Side-chain changes in a minibinder against a Bacillota protein-tyrosine-phosphatase

The target is a protein-tyrosine-phosphatase from Bacillota.

Target sequence: MIIDFKAHVMPGMDKTCKNRIDTIRRLMAAKDAGVDLIVAAPVYDPDECSVEEFLDRRRQSEDILGSLMNDELPEVMTAAMIKFSPKLLTTDGLDKLCFGDRCFILNMRDTTWDDTTEAVLRRLTGRLCLNVILADASEDVLKNSDKLQQLGVHVMLDLEEIHHKKQIRAYLPLIGSGLICAIGSDWGSEAPYRFLRKTKRRMDEAFDTVMAASAHLLGR

Starting binder sequence: MSEEELEKELKKRIKQYKKQAETLKQSRKKDGEKFSEEDQEQAKDLKKFIAEQFEERAREGGGNPEEYLQEYDEAADEILEKVASQ

In silico complex, binder last:
Amino acid sequence: MIIDFKAHVMPGMDKTCKNRIDTIRRLMAAKDAGVDLIVAAPVYDPDECSVEEFLDRRRQSEDILGSLMNDELPEVMTAAMIKFSPKLLTTDGLDKLCFGDRCFILNMRDTTWDDTTEAVLRRLTGRLCLNVILADASEDVLKNSDKLQQLGVHVMLDLEEIHHKKQIRAYLPLIGSGLICAIGSDWGSEAPYRFLRKTKRRMDEAFDTVMAASAHLLGR
Amino acid sequence: MSEEELEKELKKRIKQYKKQAETLKQSRKKDGEKFSEEDQEQAKDLKKFIAEQFEERAREGGGNPEEYLQEYDEAADEILEKVASQ
């Protein structure tokens, strides 16, 4: 089973997926590339709206997505990708953004490891009991792998960024330790799966290890 | 990619286009909306997208898809015309 652990396929939720045809094209590209399951993860930005406002928008988009589903497309699981913000220390309803077995995708783009980052992660994993998966984590964040493992936090690789043999080799120990548990596509790409076959070939058994970890997180 | 494999791929791509064009129309109907000229233009973009996938797959397999792409385009145009007229 090949899982895209974050994709932007919900119509009207992201600038790169505006309407039904954008959704259909992206789902067809995934199916053609051999993707079996898509975690549809539109962006929630705590600085722009409340969780309830986001959920209302996502619900409307999910209804449209449901009307587009057929047996020629991959299975889709509705989720969210939460943009890191210090406001996550006090935002209500974050547990409503989880999917599968309490999975919660936190986007760490442009975020460094500091006391605030750690406090947010402790709230999400401890108080809210979420299975946190980091997207777009920098080298600075990944240097704290011991703390991430202590918190039970996992990491997702970006398919657009991990296709070179040197980068794959660098990540093998983190796959072996169980820290890296997922691969997701880049939401900004018109050809999000262009490196999938190369990456799968180059990762070899490690690719299957990551896909098995992802399937486990989703109760599959 | 053999001629037999190319013919199989052609059939698959026509079926894919038909399925998605019909799905698009039914999705609009469920929301009480008409299949507009804008929807028809988007369905033409979908036709091109599937043709690109077909061409890429065939060339990766060492085949020459050009005559089959022409057959696909003609079949897809007919499908769109029927979907738009219903």
């Amino acid at each position: 089973m090949i899982i895209d652990f974050k994709a932007h396929v919900m119509p009207g939720m992201d600038k790169t997926c505006k309407n039904r045809i954008d959704t259909i094209r992206r789902l067809m590209a995934a199916k053609d590339a051999g993707v079996d399951l898509i975690v549809a993860a539109p962006v929630y930005d705590p600085d722009e709206c409340s969780v309830e406002e986001f959920l209302d928008r996502r619900r409307q988009s999910e209804d449209i997505l449901g009307s587009l589903m057929n047996d020629e497309l991959p299975e889709v699981m509705t989720a969210a990708m939460i943009k890191f913000s210090p406001k996550l220390l006090t935002t209500d309803g974050l547990d409503k953004l989880c999917f599968g077995d309490r999975c919660f995708i936190l986007n760490m783009r442009d975020t460094t490891w500091d006391d605030t980052t750690e406090a947010v992660l402790r709230r999400l994993t401890g108080r809210l009991c979420l299975n946190v998966i980091l997207a777009d984590a920098s080298e600075d964040v990944l240097k704290n792998s011991d703390k991430l493992q202590q918190l039970g936090v996992h990491v997702m690789l970006d398919l657009e960024e991990i296709h070179h043999k040197k980068q794959i080799r660098a990540y093998l120990p983190l796959i072996g330790s169980g820290l890296i548990c997922a691969i997701g596509s880049d939401w900004g790409s018109e050809a999000p799966y262009r490196f999938l076959r190369k990456t799968k070939r180059r990762m070899d058994e490690a690719f299957d290890t990551v896909m098995a970890a992802s399937a486990h997180l989703l109760g599959r | 990619m053999s001629e037999e494999e190319l013919e199989k791929e052609l059939k698959k791509r026509i079926k894919q286009y038909k399925k998605q064009a019909e799905t698009l129309k039914q999705s609009r109907k469920k929301d009480g909306e008409k299949f507009s000229e804008e929807d028809q233009e988007q369905a033409k973009d979908l036709k091109k997208f599937i043709a690109e996938q077909f061409e890429e797959r065939a060339r990766e397999g060492g085949g020459n898809p050009e005559e089959y792409l022409q057959e696909y385009d003609e079949a897809a145009d007919e499908i769109l015309e029927k979907v738009a007229s219903q």

All structures and binding outcomes described here are computed predictions, and none comes from an assay.

In round 1, under Lys19Tyr, the binder's predicted affinity moves sharply downward. Lys19, in the binder's first helix, lies against the target loop residues Asn70 and Glu72 and forms a salt bridge with Asp71. Tyrosine keeps only the Glu72 contact, and a separate salt bridge from binder Glu60 to target Arg197 also disappears. The acidic loop probably suits a flexible, positive side chain better than a neutral ring. The starting design remains the parent, the design on which the next changes are made.

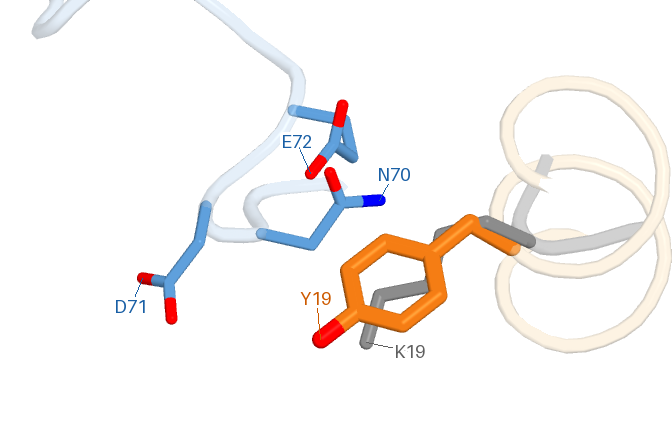
Lys19Tyr beside target Asn70, Asp71 and Glu72, with the old side chain in gray, the new one in orange and target residues in blue. Here and below, any dashes link polar atoms that lie close in one sampled model; the text follows the consensus of the predictions, so the two can differ.

In round 2, the Gln53Val and Glu60Asn variant's predicted binding falls far short of the parent's. Both positions are in the binder's second helix, where Gln53 rests on target Asp32 and Glu60 pairs with target Arg197. The variant has no reliable bound structure. Valine has less reach than glutamine and asparagine lacks the charge for a salt bridge, so either could be responsible. Neither is kept.

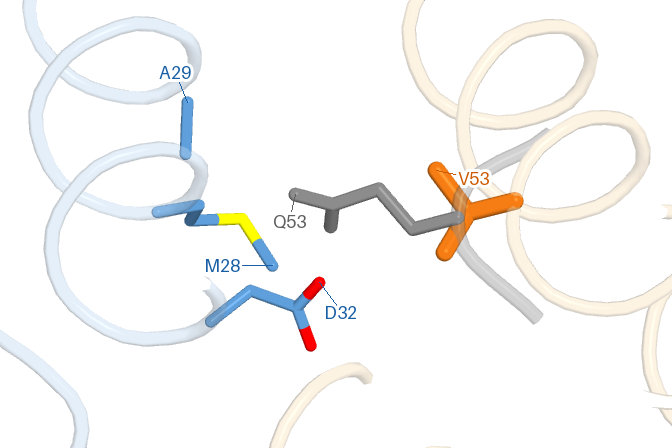
Gln53Val, superimposed on the parent's pose, near target Met28, Ala29 and Asp32.

In round 3, with the parent as the baseline, Asp31Thr, Leu46Lys and Glu60His greatly lower predicted affinity. In the parent, binder Asp31 and Glu60 form salt bridges with target Arg20 and Arg197, and Leu46 sits against target Ile24. The variant cannot be placed on the target with confidence. It removes two acidic partners for arginines and puts a charge at a hydrophobic contact, all plausible costs that cannot be separated here. The parent stands.

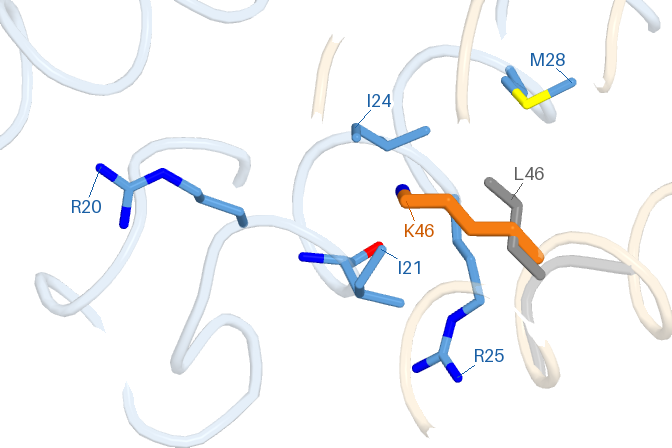
Leu46Lys, overlaid on the parent's pose, with target Arg20, Ile21, Ile24, Arg25 and Met28.

In round 4, with Lys15Arg, Ser36Gly and Ala43Gly, predicted binding improves. These binder positions lie in the first helix, the following loop and the second helix, respectively, and none holds a steady target contact before or after. Binder Leu46 even loses its contact with target Ile24, so the contacts do not explain the gain. All three changes pass into the new parent.

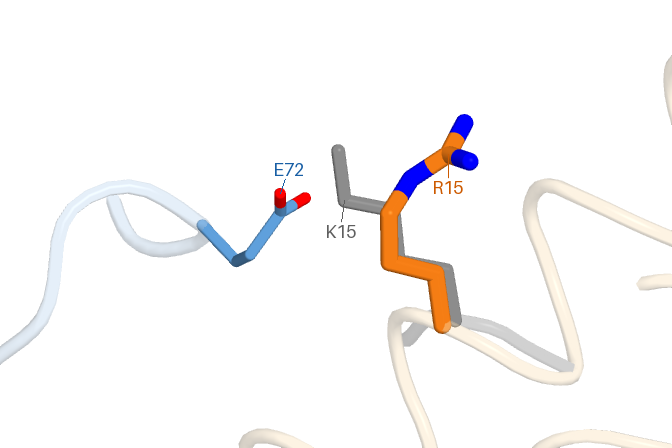
Lys15Arg shown with target Glu72.

In round 5, under Gln16Ser, predicted affinity hardly moves. Gln16, in the binder's first helix, touches target Met28, whereas the shorter serine forms a hydrogen bond with target Glu72. Either one modest contact makes up for the other, or the position contributes little. The parent keeps Gln16.

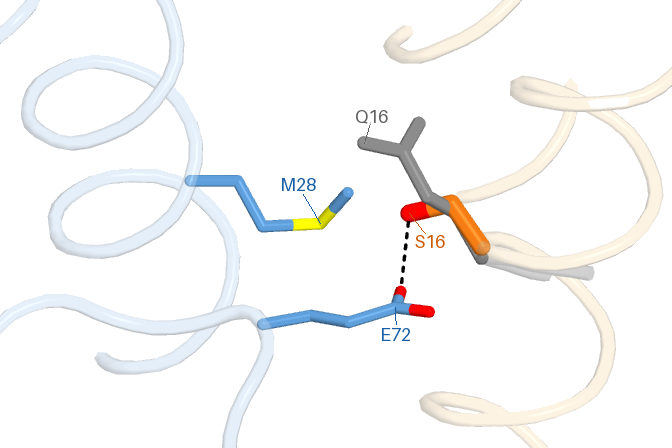
Gln16Ser with target Met28 and Glu72.

In round 6, the Lys19Glu and Ile50Val variant's modelled binding underperforms the parent's. Binder Glu19 still lies against target Asn70 and Glu72 but loses the salt bridge to Asp71. Val50, in the second helix, contacts target Met28 as isoleucine does. Elsewhere, binder Leu24 gains contact with target Ile24, Gln53 meets Asp32 and hydrogen-bonds to the Met28 backbone, and Gln16 leaves Met28. A negative charge beside two acidic residues is the likelier cost, consistent with round 1, although this pair does not isolate it. The variant is set aside.

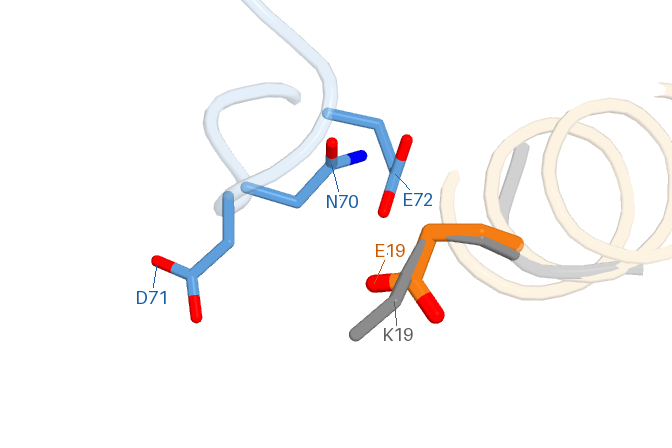
Lys19Glu beside target Asn70, Asp71 and Glu72.

In round 7, relative to the parent, Asp31Glu and Gln53Met raise predicted affinity. Binder Gln53 only grazes target Met28, Ala29 and Asp32 in this parent, while methionine settles against Met28 and Asp32. At the other site, the salt bridge from binder Asp31 to target Arg20 gives way to a marginal contact from Glu31. A long, flexible, nonpolar side chain beside the target's methionine is a reasonable source of the gain, but neither change is tested alone. Both are carried forward.

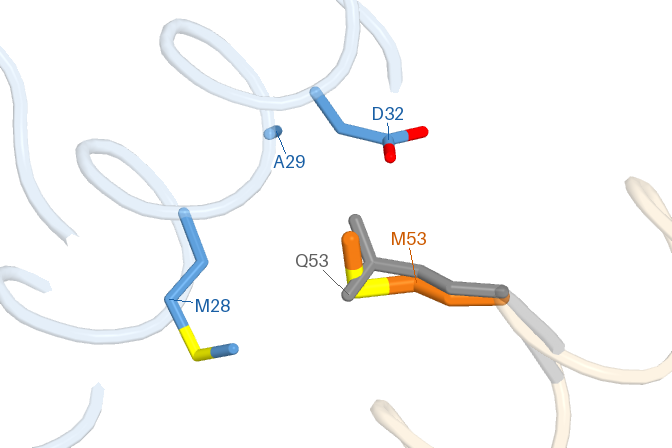
Gln53Met with target Met28, Ala29 and Asp32.

In round 8, with Gln20Arg and Arg28Glu, predicted binding suffers heavily. In the binder's first helix, Gln20 lies against target Ile24 and Met28 and hydrogen-bonds to Asn70, and Arg28 rests on target Arg20 despite their like charges. No dependable pose emerges for the variant. Glutamate looks like a natural partner for Arg20, but any benefit may be outweighed by a large, charged arginine on the hydrophobic patch, or the original arginine packing may itself matter. Both changes are dropped.

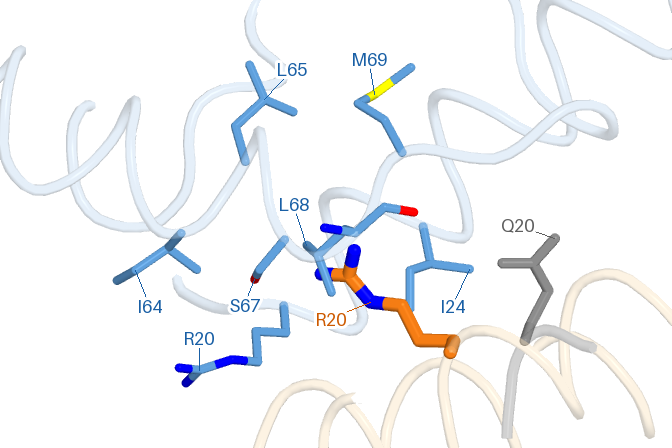
Gln20Arg, placed on the parent's pose, with target residues including Arg20, Ile24, Ile64 and Leu68.

In round 9, under Gln16Ser, Gln20Met and Tyr72Phe, computed affinity stays about level. Binder Ser16 again trades target Met28 for a hydrogen bond to Glu72. Met20 gives up glutamine's hydrogen bond but packs against target Ile24, Met28, Asn70 and Leu73. Binder position 72, in the third helix, has no steady target contact with either ring. Binder Lys19 adds a salt bridge to Glu72, and Met53 loses touch with Met28. Broader nonpolar contact at position 20 may offset the missing hydrogen bond. The parent is retained.

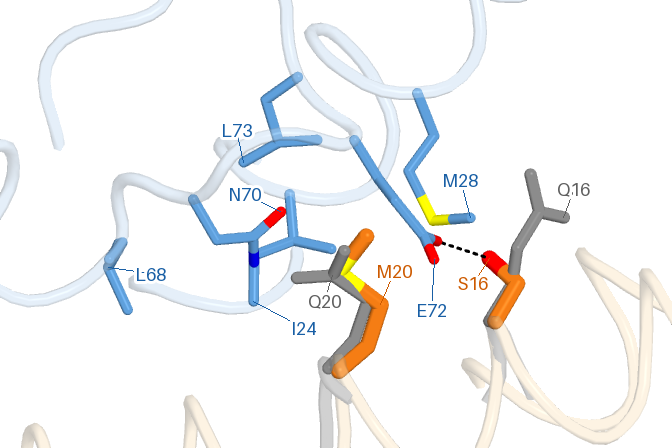
Gln20Met and Gln16Ser with target Ile24, Met28, Leu68, Asn70, Glu72 and Leu73.

In round 10, the Arg13Tyr, Thr23Leu and Ser27Leu variant's predicted binding trails the parent's by a wide margin. All three changes lie in the binder's first helix. Tyr13 reduces a salt bridge with target Asp32 to a hydrogen bond. Leu23 keeps threonine's contact with target Leu68 but not its hydrogen bond to Asn70, and Leu27 merely rests on target Arg20, where serine hydrogen-bonds to both Arg20 and Ser67. Binder Gln20 also loses its bond to Asn70, and Arg28 its packing against Arg20. New salt bridges from binder Lys19 to Glu72 and from Glu31 to Arg20 do not rescue the variant, which suggests that the lost polar contacts matter more. None of the changes is kept.

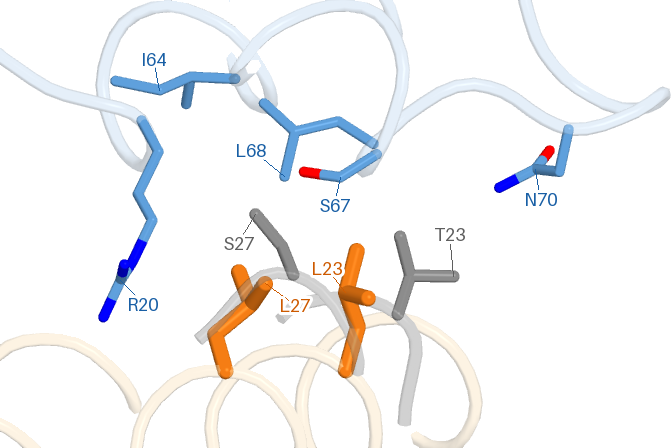
Ser27Leu and Thr23Leu with target Arg20, Ile64, Ser67, Leu68 and Asn70.

In round 11, against the parent baseline, Gln20Asn, Thr23Val and Arg57Met steeply lower predicted affinity. Binder Gln20 and Thr23 both hydrogen-bond to target Asn70 in the parent, and Arg57, in the second helix, forms a salt bridge with target Asp32. The variant's placement is uncertain. Asparagine shortens the reach, valine removes a hydroxyl and methionine removes a charge, so three polar contacts are put at risk together. The parent is unchanged.

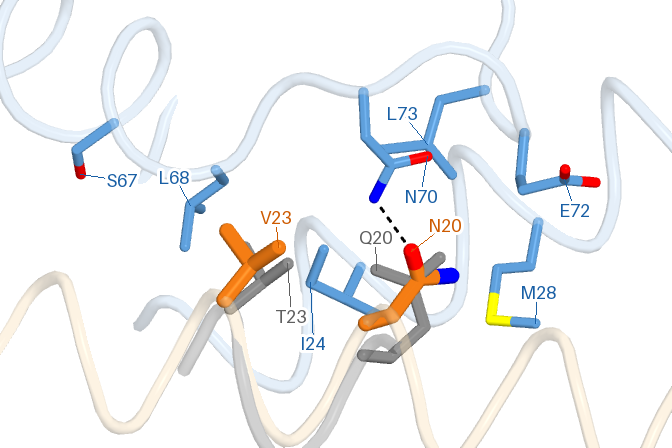
Gln20Asn and Thr23Val with target residues including Ile24, Met28, Leu68 and Asn70.

In round 12, with Glu31Asn and Leu46Ile, modelled binding suffers severely. Binder Glu31 only brushes target Arg20, and Leu46 contacts target Ile21 in this parent. The variant yields no trustworthy complex, which these modest contacts do not readily explain. Loss of a negative charge near Arg20 could contribute, as could the different shape of isoleucine, which branches next to the backbone. Both changes are discarded.

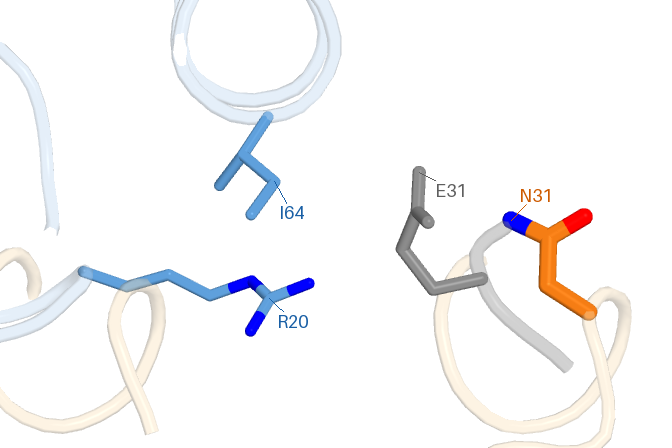
Glu31Asn, superimposed on the parent's pose, near target Arg20 and Ile64.

In round 13, under Thr23Ile, predicted affinity moves far downward. Binder Thr23 touches target Leu68 and hydrogen-bonds to Asn70. Isoleucine reaches a wider hydrophobic surface, Ile24, Leu68 and Leu73, but cannot make that bond. As in round 10, binder Glu31 gains a salt bridge to target Arg20 while Arg28 loses its packing there. This single change shows that more nonpolar contact need not help. Together with the leucine and valine variants, it suggests that the threonine hydroxyl is important, and Thr23 stays.

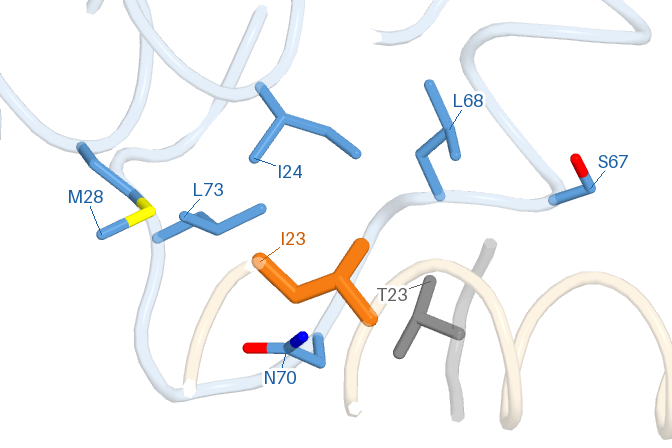
Thr23Ile with target Ile24, Met28, Ser67, Leu68, Asn70 and Leu73.

In round 14, the Ile50Val variant's predicted binding outperforms the parent's. Both side chains contact target Met28, and the only other difference is that binder Gln16 loses its contact with Met28. The contacts give no clear reason for the gain, though the smaller valine may fit more easily against the methionine. The result also points to Lys19Glu as the cost in round 6, with the caveat that the parent has since changed. Val50 is carried forward.

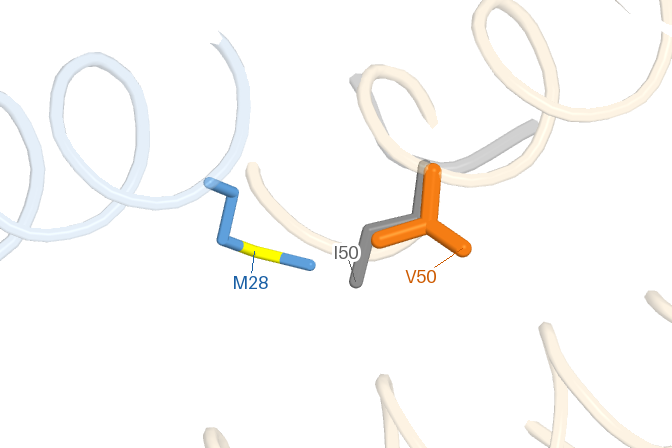
Ile50Val beside target Met28.

In round 15, compared with the parent, Arg15Trp and Leu24Val strongly lower predicted affinity. In this parent, binder Arg15 forms a salt bridge with target Glu72, and Leu24, also in the first helix, lies against target Arg20. No convincing bound arrangement is found for the variant. Tryptophan cannot supply the charge and valine may be too short to reach Arg20, but their effects cannot be told apart. Neither is adopted.

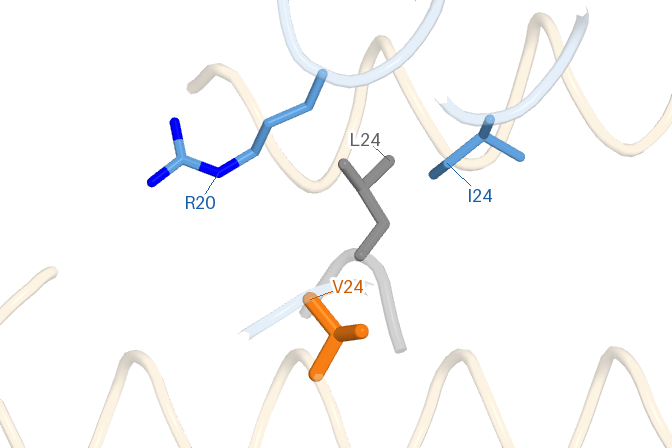
Leu24Val, overlaid on the parent's pose, with target Arg20 and Ile24.

The best design overall is the round 14 variant, which carries Lys15Arg, Asp31Glu, Ser36Gly, Ala43Gly, Ile50Val and Gln53Met. It is predicted to bind far better than the starting design, with a confidently modelled interface.

Final binder sequence: MSEEELEKELKKRIRQYKKQAETLKQSRKKEGEKFGEEDQEQGKDLKKFVAEMFEERAREGGGNPEEYLQEYDEAADEILEKVASQ

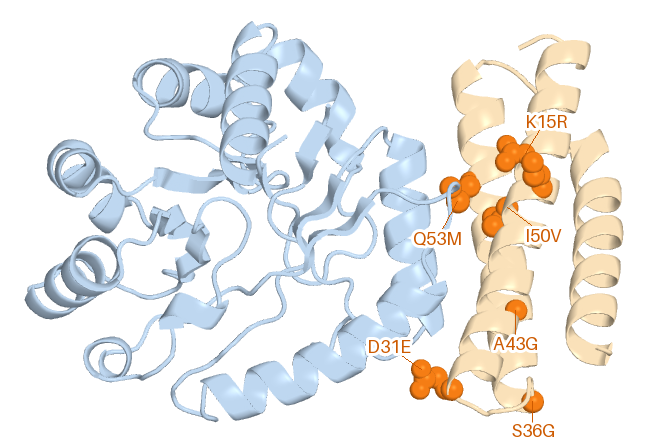
The whole final complex, with the target in pale blue, the binder in pale orange and the side chains that differ from the start as orange spheres.

For this target, the predictions favor a binder that covers the hydrophobic patch at Ile24 and Met28 and surrounds it with matched polar groups. On the binder, that means valine at 50, probably methionine at 53, leucine at 46, and glutamine or possibly methionine at 20. The clearest preferences, each supported by a single change, are for Val50 against Met28, Lys19 at the acidic Asp71 and Glu72 loop, and Thr23 hydrogen-bonded to Asn70.

With less certainty, because they are tested only in combination, the predictions also favor keeping binder Ser27 toward target Arg20 and Ser67, Leu24 and Arg28 against Arg20, and an acidic residue at 31 nearby. The same holds for Arg13 and Arg57 toward Asp32, Arg15 toward Glu72, and Glu60 toward Arg197. Binder position 16 accepts glutamine or serine. The predictions weigh against removing or reversing the charge at 19, placing positive charges at 20 or 46 on the hydrophobic patch, and trading the small hydroxyl side chains at 23 and probably 27 for nonpolar ones.